The target is sporulation protein YtfJ: MDNYKELAQLVRSAAGKAQLTLMQGIVRKVSGLTCEVEIGGIAVPDVRLRASEAADGGQMLVTPKTGSAVIVGSLSGDLTQLVVLAVDQAESITINGGKLGGLINIEPLTQKINELVQAFNAHTHQGFHGPTGPPLKPAQQLNKSDYEDTTIKH

The starting nanobody, numbered sequentially along its chain, is: DVQLVESGGGLVQPGGSLRLSCAASGFTFSTALMGWFRQAPGKEREFIGAILFSTDSAFYAISEKGRFTISRDNSKNTLYLQMNSLRPEDTAVYYCAKMKKLSPHHVEEVEYWGQGTLVTVSS

A model of the two together, with the target as the first chain:
């Protein structure tokens, strides 16, 4: 009897506490810092895309693609207080609030710079007695491996 | 004691509109989650939508396709369901509900049910 009473009390205690709940949903639409997610046949609005609602600074924001899957979480198990925890397909990713602009595509940048190096190595100037020769000391081609960080790819 | 009293049901022709009301009393409304459900003959009670009185945020079953709108009047503690473009398949008893939370198992989250109001959609 005492063990049954203790177990019953423990169950009632656990059932009354907030529980982290993870659910999968499909993004129906995105509105700035929130999205609407379909979960269990319900359209759930105002699902947060960020851990906080703070306005300024160097926010990190992953905007999911409409129609893609997300994992959402609730600290209460209540669908009225959801946050996106995982994004399957991103429409965009903003770091530092976007203040530093977009990431560079390393292959096109390296190619553009090496086109400039080739033009520099081939150029001449009009001298008093006709065109000069090319630069006597040519610039070297860039190798992206000298400056590419391959631990982060896009 | 908690009381939920629905009104506004009746007979309507296909394509018509109805507005259901639910007068609520006996609980704190500032944090209330209120919902609408319906039960067609021979079917299980199904979720239509819910509204959080504190934020005016509304949650709808996808199957409703935007035909139904849930609203509230804080000064009267009244929940509304506006139903447009009604079809014979919408014939059901409509229930107002006070919910403790919203979850995928929404019927199990209902604390108190109203008595229901019958809506009949036919020619």
């Amino acid at each position: 009897m005492d063990n049954y009473k203790e177990l019953a009390q423990l169950v009632r205690s656990a059932a009354g506490k907030a529980q982290l709940t993870l659910m999968q949903g499909i993004v129906r639409k995105v509105s700035g810092l929130t999205c609407e997610v379909e979960i269990g046949g319900i359209a759930v609005p105002d699902v947060r895309l960020r851990a906080s609602e703070a306005a300024d600074g160097g926010q990190m924001l992953v905007t999911p693609k409409t129609g893609s899957a997300v994992i959402v979480g609730s600290l209460s198990g209540d669908l009225t207080q959801l946050v996106v925890l995982a994004v399957d397909q991103a429409e965009s990713i903003t770091i530092n609030g976007g203040k530093l602009g977009g990431l560079i595509n390393i292959e096109p940048l390296t190619q553009k710079i090496n086109e400039l190096v080739q033009a520099f190595n081939a150029h001449t100037h009009q001298g008093f007695h006709g065109p000069t020769g090319p630069p006597l000391k040519p610039a070297q081609q860039l190798n992206k491996s000298d400056y590419e960080d391959t631990t982060i790819k896009h | 004691d908690v009381q939920l009293v629905e009104s506004g049901g009746g007979l309507v022709q296909p394509g018509g509109s109805l507005r259901l009301s639910c007068a609520a009393s006996g609980f704190t409304f500032s944090t209330a989650l209120m919902g609408w459900f319906r039960q067609a003959p021979g079917k299980e009670r199904e979720f239509i939508g819910a509204i959080l009185f504190s934020t005016d945020s509304a949650f709808y079953a996808i199957s409703e396709k935007g035909r139904f709108t849930i609203s509230r009047d804080n000064s009267k503690n009244t929940l509304y369901l506006q139903m447009n473009s009604l079809r014979p398949e919408d014939t059901a008893v409509y229930y107002c509900a006070k919910m403790k939370k919203l979850s995928p198992h929404h019927v199990e989250e209902v604390e108190y049910w109203g008595q229901g109001t019958l809506v009949t959609v036919s020619s």

All structures here are predictions, and every verdict on binding is computed from them rather than measured.

Problem: What does L102M, a swap in the binder's CDR3 loop, do to the starting design?

Solution: It is predicted to stabilize the complex, and this mutant becomes the incumbent. Leu102 touches target Ile42 and Leu79, with backbone hydrogen bonds to Asp78 and Leu79. Met102 keeps only the Leu79 interactions, but binder Phe59 gains contact with target Ile42 and Leu79. Unbranched, flexible methionine may let these hydrophobic residues settle together more easily.

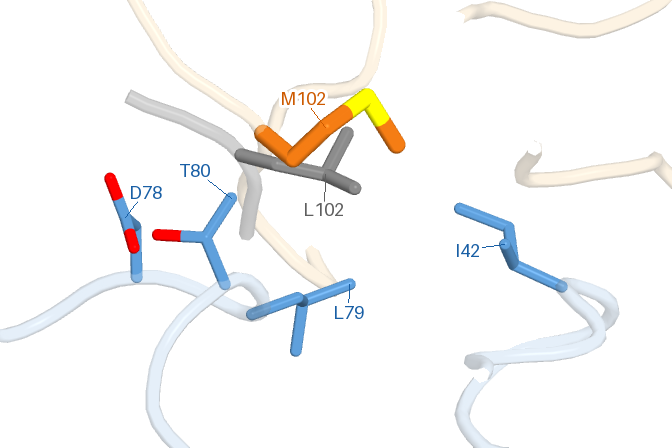
L102M is shown near target Ile42, Asp78 and Leu79, with the old side chain gray, the new one orange and the target's residues blue. Each close-up shows one of several predicted models, with close polar atoms joined by dashes; some don't hold up in repeat predictions, and the text doesn't count them.

Problem: How does the incumbent respond to F59S in CDR2 together with K101T in CDR3?

Solution: Predicted binding is far weaker. Binder Phe59 lies against target Ile42, Val44, Pro45, Leu79 and Thr80, while binder Lys101 meets target Asp78. The mutant cannot be placed reliably, so its contacts are unknown. A small, polar serine probably leaves that mostly hydrophobic patch uncovered, though either swap could contribute.

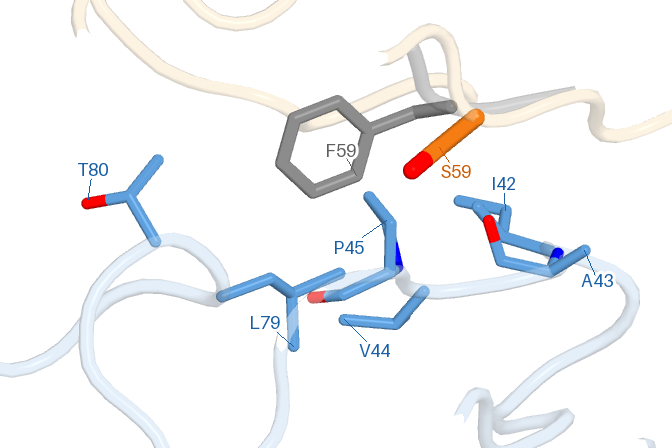
F59S is overlaid on the earlier pose beside target Ile42, Val44 and Leu79.

Problem: What about F59I alone, which keeps the position hydrophobic?

Solution: The calculation strongly disfavors it. The binder's phenylalanine ring spans the target surface from Val44 and Pro45 to Leu79, and with isoleucine no dependable binding arrangement emerges. Hydrophobicity alone seems insufficient, perhaps because a shorter, branched side chain cannot cover the same area.

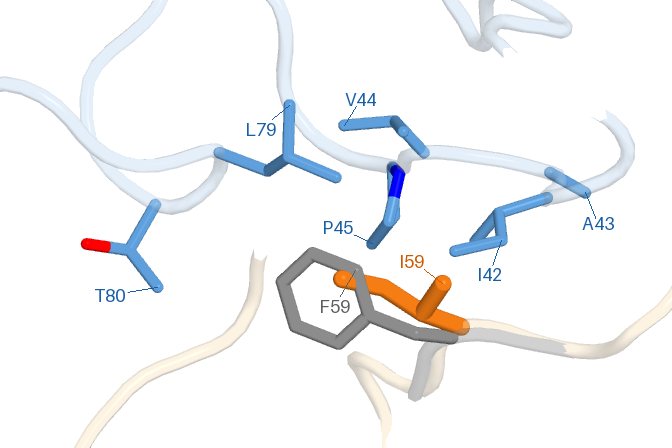
F59I is set into the earlier pose among target Val44, Pro45 and Leu79.

Problem: What happens when S57Y in CDR2 is paired with M102N?

Solution: By the model, this mutant is much less likely to bind. In the incumbent, Ser57 hydrogen-bonds to target Asp46 and Met102 rests against target Leu79. The mutant's position is uncertain. Tyrosine may be too bulky for the first site, or asparagine too polar for the second.

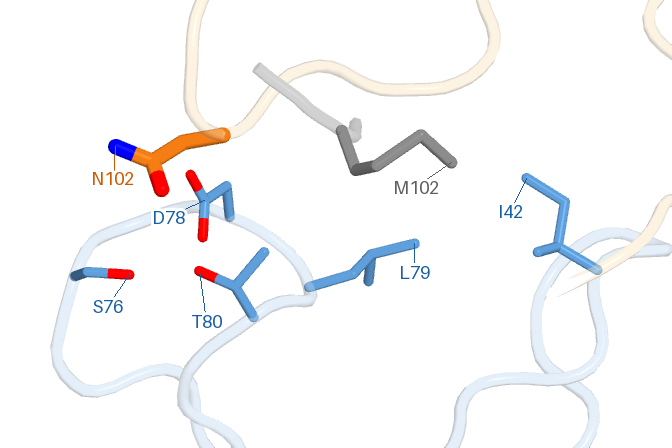
M102N is drawn on the earlier pose near target Ile42, Asp78 and Leu79.

Problem: How does P104L, further along CDR3, fare?

Solution: Predicted binding is stronger, and the new incumbent carries L102M and P104L. Binder Pro104 touches target Leu79, whereas Leu104 reaches Ile39 on a target strand. Binder Ser57 also picks up contact with target Pro45. Leucine's longer reach plausibly extends the hydrophobic interface, although freeing the backbone from proline's ring could matter too.

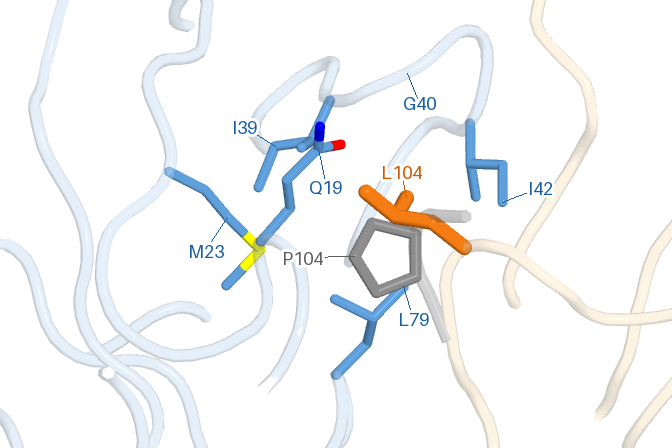
P104L is shown with target Met23, Ile39, Ile42 and Leu79.

Problem: What is the effect of F59L on this incumbent?

Solution: It is computed to be highly unfavorable. Binder Leu59 retains the ring's contacts with target Ile42, Val44, Pro45 and Leu79 but loses Thr80. Binder Met102 slips off target Ile42 and gains a backbone hydrogen bond to Asp78, while binder Lys65 forms a salt bridge with target Glu36 and touches Ala43. These gains apparently cannot make up for looser packing around position 59.

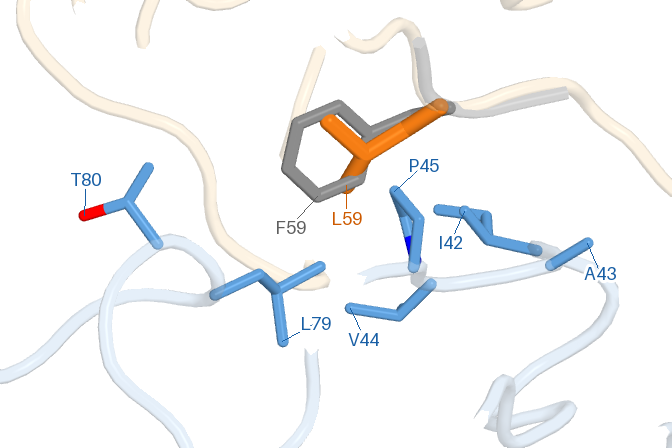
F59L is shown against target Ile42, Val44, Pro45, Leu79 and Thr80.

Problem: What does S103F do, sitting between the binder's Met102 and Leu104?

Solution: It is predicted to destabilize the complex severely. Binder Ser103 only grazes target Ile42 and Leu79, and the phenylalanine mutant has no trustworthy placement. A large ring may crowd the interface or reshape the loop, since a lightly engaged residue need not have free space around it.

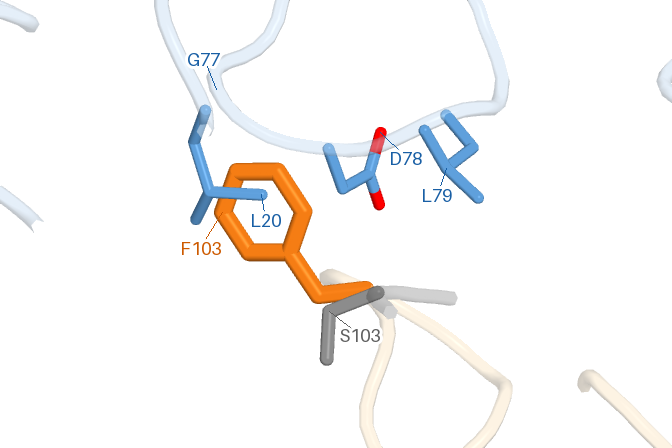
S103F is superimposed on the earlier pose near target Leu20, Asp78 and Leu79.

Problem: How does F59E fare alongside M102L, which restores the starting leucine?

Solution: The pair is heavily disfavored by the calculation. The incumbent's Phe59 and Met102 both contact target Ile42 and Leu79, while the mutant's contacts remain unresolved. Burying a charged glutamate on that greasy surface is probably costly, though its effect is not separated from the leucine's.

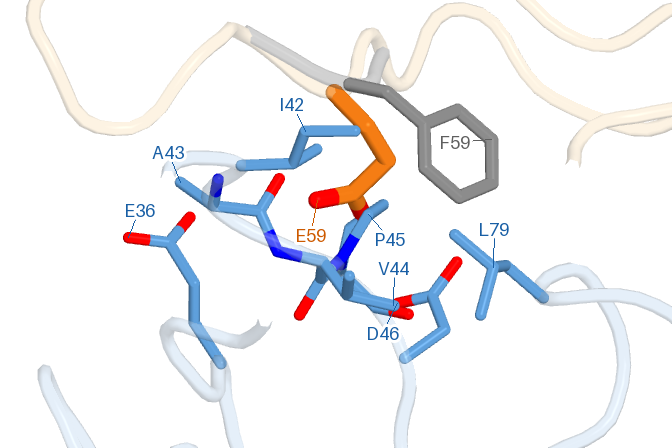
F59E appears on the earlier pose beside target Ile42, Val44, Asp46 and Leu79.

Problem: What comes of placing two aromatic residues in CDR3 with K101Y and L104W?

Solution: Predicted binding is much weaker. The swaps replace binder Lys101, which lies against target Asp78, and binder Leu104, which meets target Ile39. No clear docking geometry results. Losing a positive charge beside the aspartate could hurt, as could fitting tryptophan into a space that suits leucine.

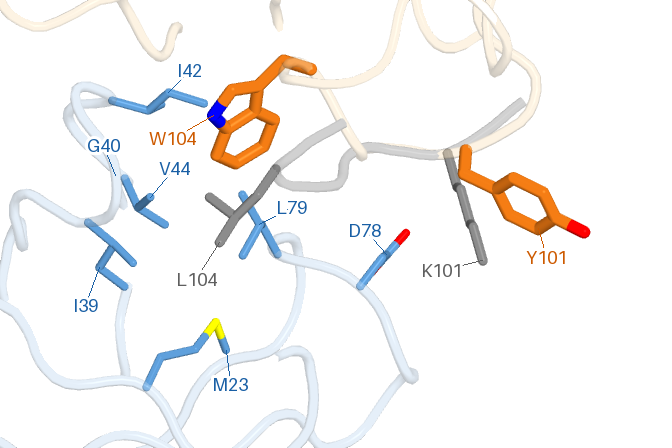
L104W and K101Y are overlaid on the earlier pose near target Met23, Ile39 and Asp78.

Problem: How does the single CDR2 swap S57D compare with the incumbent?

Solution: The model makes it far less likely to bind. Binder Ser57 touches target Pro45 and hydrogen-bonds to Asp46. Aspartate would put a negative charge next to that acidic residue, so repulsion is a reasonable explanation, although there is no reliable mutant structure to confirm it.

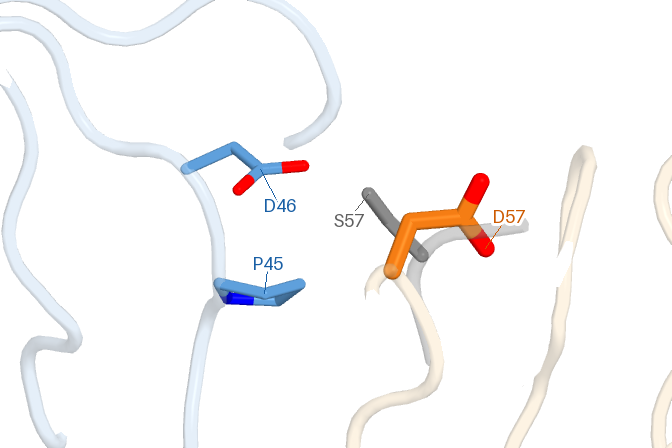
S57D is placed on the earlier pose next to target Pro45 and Asp46.

Problem: What if F59I is combined with M102Y?

Solution: The combination is computed to be very unfavorable. Binder Phe59 and Met102 share the patch around target Ile42 and Leu79, and their replacements yield no convincing complex. F59I is already strongly disfavored alone in an earlier incumbent, and an aromatic ring at 102 evidently does not compensate.

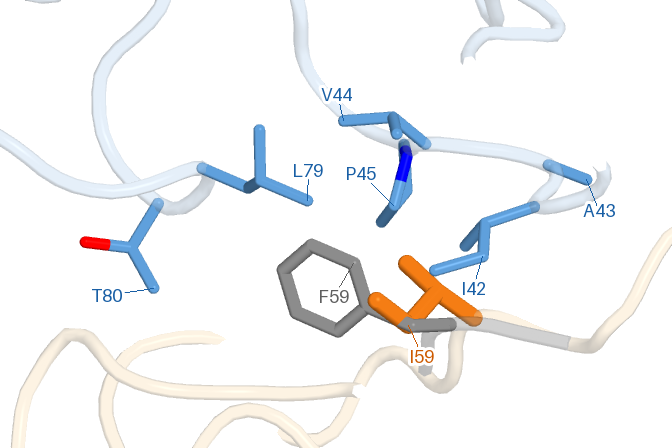
F59I is modelled on the earlier pose among target Ile42, Pro45 and Leu79.

Problem: Where does a mutant with S57Y and M102H stand?

Solution: Its predicted binding is far weaker than the incumbent's. Binder Ser57 offers target Asp46 a compact hydrogen-bond partner, and binder Met102 gives target Ile42 and Leu79 a pliable nonpolar neighbor. Rigid rings may fit either site poorly, but the mutant's geometry is too uncertain to say which.

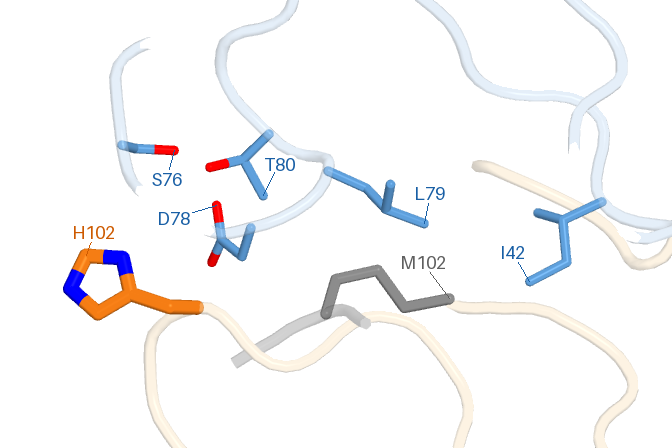
M102H is laid over the earlier pose near target Ile42, Asp78 and Leu79.

Problem: What does H106Y in CDR3 change?

Solution: Predicted binding is essentially unchanged, so the incumbent stays. Binder His106 only brushes target Ile42, while Tyr106 makes fuller contact with it. Meanwhile, binder Ser57 loses its contact with target Pro45. The gain and the loss may roughly cancel.

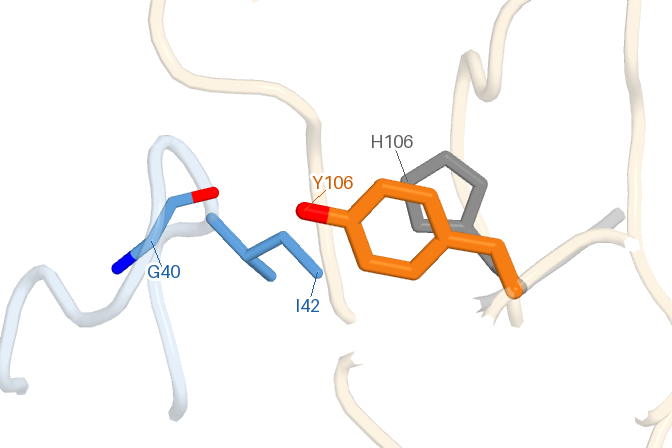
H106Y is shown beside target Gly40 and Ile42.

Problem: How do the CDR3 swaps M102L and E109N perform together?

Solution: They are predicted to destabilize the complex greatly. Binder Leu102 keeps the packing and backbone hydrogen bond with target Leu79, but both it and binder Phe59 lose target Ile42. Binder Ser57 leaves target Pro45, while binder Lys65 gains a salt bridge to target Glu36 and contact with Ala43. Poorer coverage of Ile42 may be responsible. Position 109 has no lasting target contact before or after, though an indirect effect remains possible.

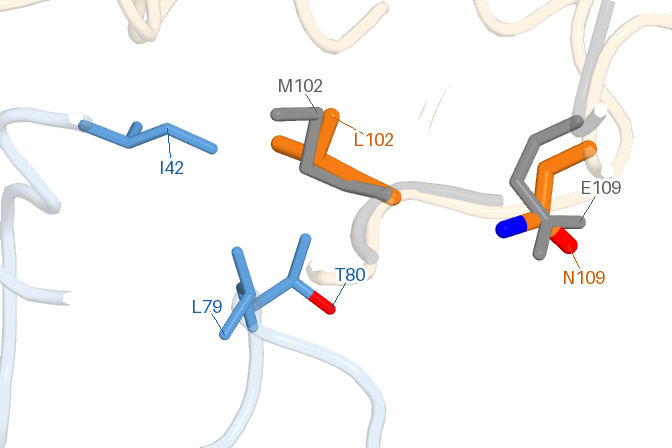
M102L and E109N are shown with target Ile42, Leu79 and Thr80.

Problem: What happens with M102W, a larger hydrophobic side chain on its own?

Solution: The calculation disfavors it by a wide margin. Binder Met102 nestles against target Ile42 and Leu79 while its backbone bonds to that of Leu79. The tryptophan mutant finds no well-defined position. Its broad, rigid ring may be hard to accommodate while the two backbones stay close.

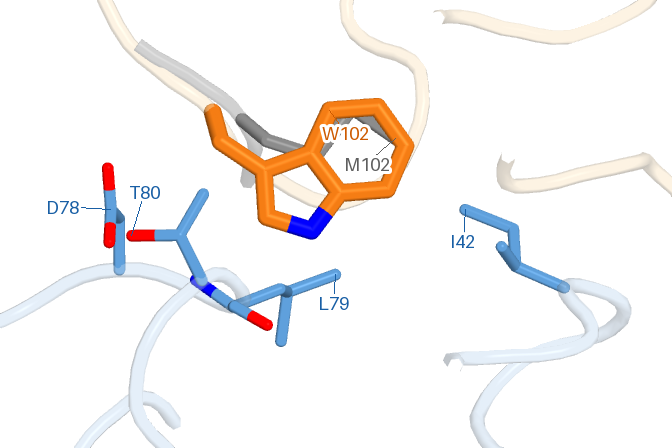
M102W is superimposed on the earlier pose beside target Ile42 and Leu79.

Problem: What is the result of two glutamines, L52Q in CDR2 and M102Q?

Solution: This mutant is much less likely to bind, according to the model. Binder Leu52 contacts target Thr80, adjacent to the Leu79 that binder Met102 covers. The new contacts cannot be established. Glutamine is about as long as methionine but ends in a polar amide, so lost hydrophobic packing at either site is a plausible cause.

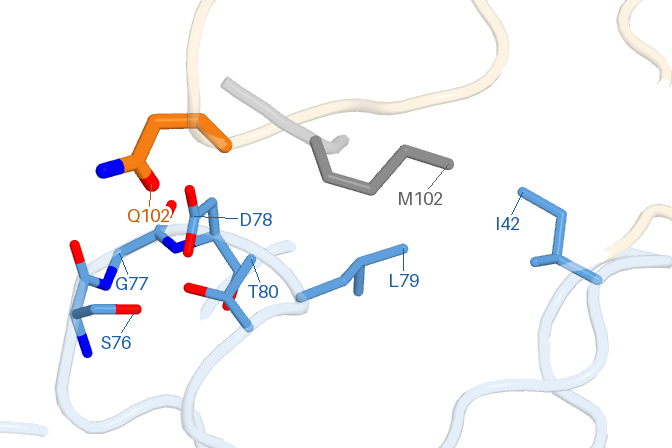
M102Q is drawn on the earlier pose near target Ile42, Leu79 and Thr80.

Problem: How does M102N behave with no accompanying swap?

Solution: It is computed to be strongly unfavorable. Methionine's contacts with target Ile42 and Leu79 give way to a complex too uncertain to interpret. Asparagine has the same backbone groups for hydrogen bonding, so its short, polar side chain is the likely problem.

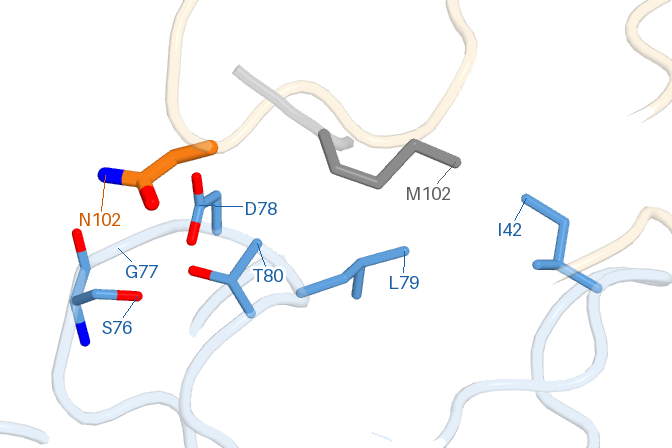
M102N is set into the earlier pose with target Ile42, Gly77, Asp78 and Leu79.

Problem: What do F53I in CDR2 and H106P in CDR3 do together?

Solution: The calculation favors them, and both join the incumbent. Binder Pro106 sits against target Ile42, which His106 only skims, while binder Ser57 loses contact with target Pro45. Neither Phe53 nor Ile53 of the binder engages the target consistently. H106Y makes the same trade with no predicted gain, so contacts alone do not explain this result. Proline may stiffen the loop, or Ile53 may act indirectly, but neither swap is tested alone.

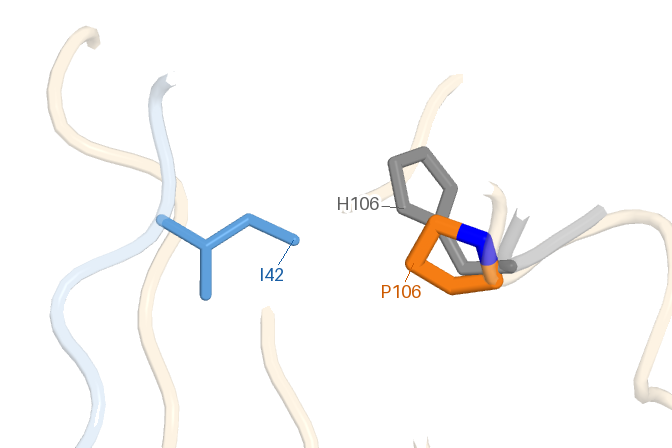
H106P is shown next to target Ile42.

The best design of the series carries F53I, L102M, P104L and H106P. Its predicted binding is far stronger than the starting design's, and its interface is modelled with moderate confidence.

Its sequence is: DVQLVESGGGLVQPGGSLRLSCAASGFTFSTALMGWFRQAPGKEREFIGAILISTDSAFYAISEKGRFTISRDNSKNTLYLQMNSLRPEDTAVYYCAKMKKMSLHPVEEVEYWGQGTLVTVSS

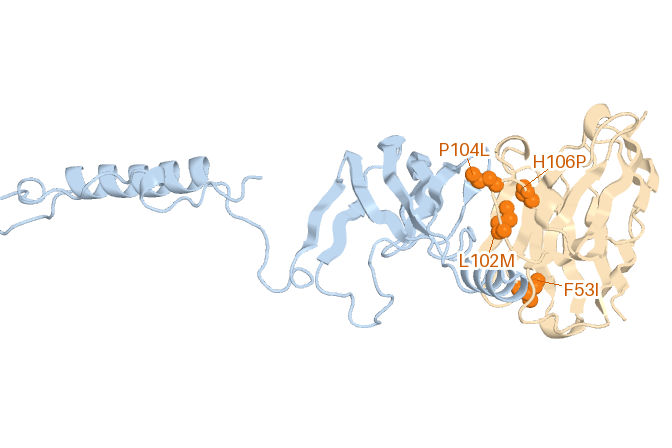
The whole final complex is shown with the target pale blue, the binder pale orange and the side chains that differ from the start as orange spheres.

For YtfJ, the predictions favor a binder that covers the hydrophobic surface around target Ile42 and Leu79 with closely fitting side chains. Binder position 59 prefers phenylalanine, whose ring also reaches target Val44, Pro45 and Thr80. Position 102 prefers a flexible, nonpolar methionine, with backbone hydrogen bonds to target Asp78 and Leu79. Leucine at 104 extends the coverage to target Ile39, and a small, neutral serine at 57 suits target Asp46. Proline at 106 is favored in company with isoleucine at 53.

Binder Leu52 covers target Thr80, and the framework contributes as well. Its Phe47 meets target Ile42, its Tyr60 and Ile62 form backbone hydrogen bonds with target Ala43 and Gly41 respectively, and Ile62 also rests against target Arg28 and Glu38. These framework positions are never varied, so their preferences remain open.

The predictions argue against giving up the ring at binder position 59, even for leucine or isoleucine. They also disfavor a negative charge at 57, a short polar or very bulky residue at 102, and a large ring at 103. On this surface, the shape of a side chain appears to matter as much as its hydrophobicity.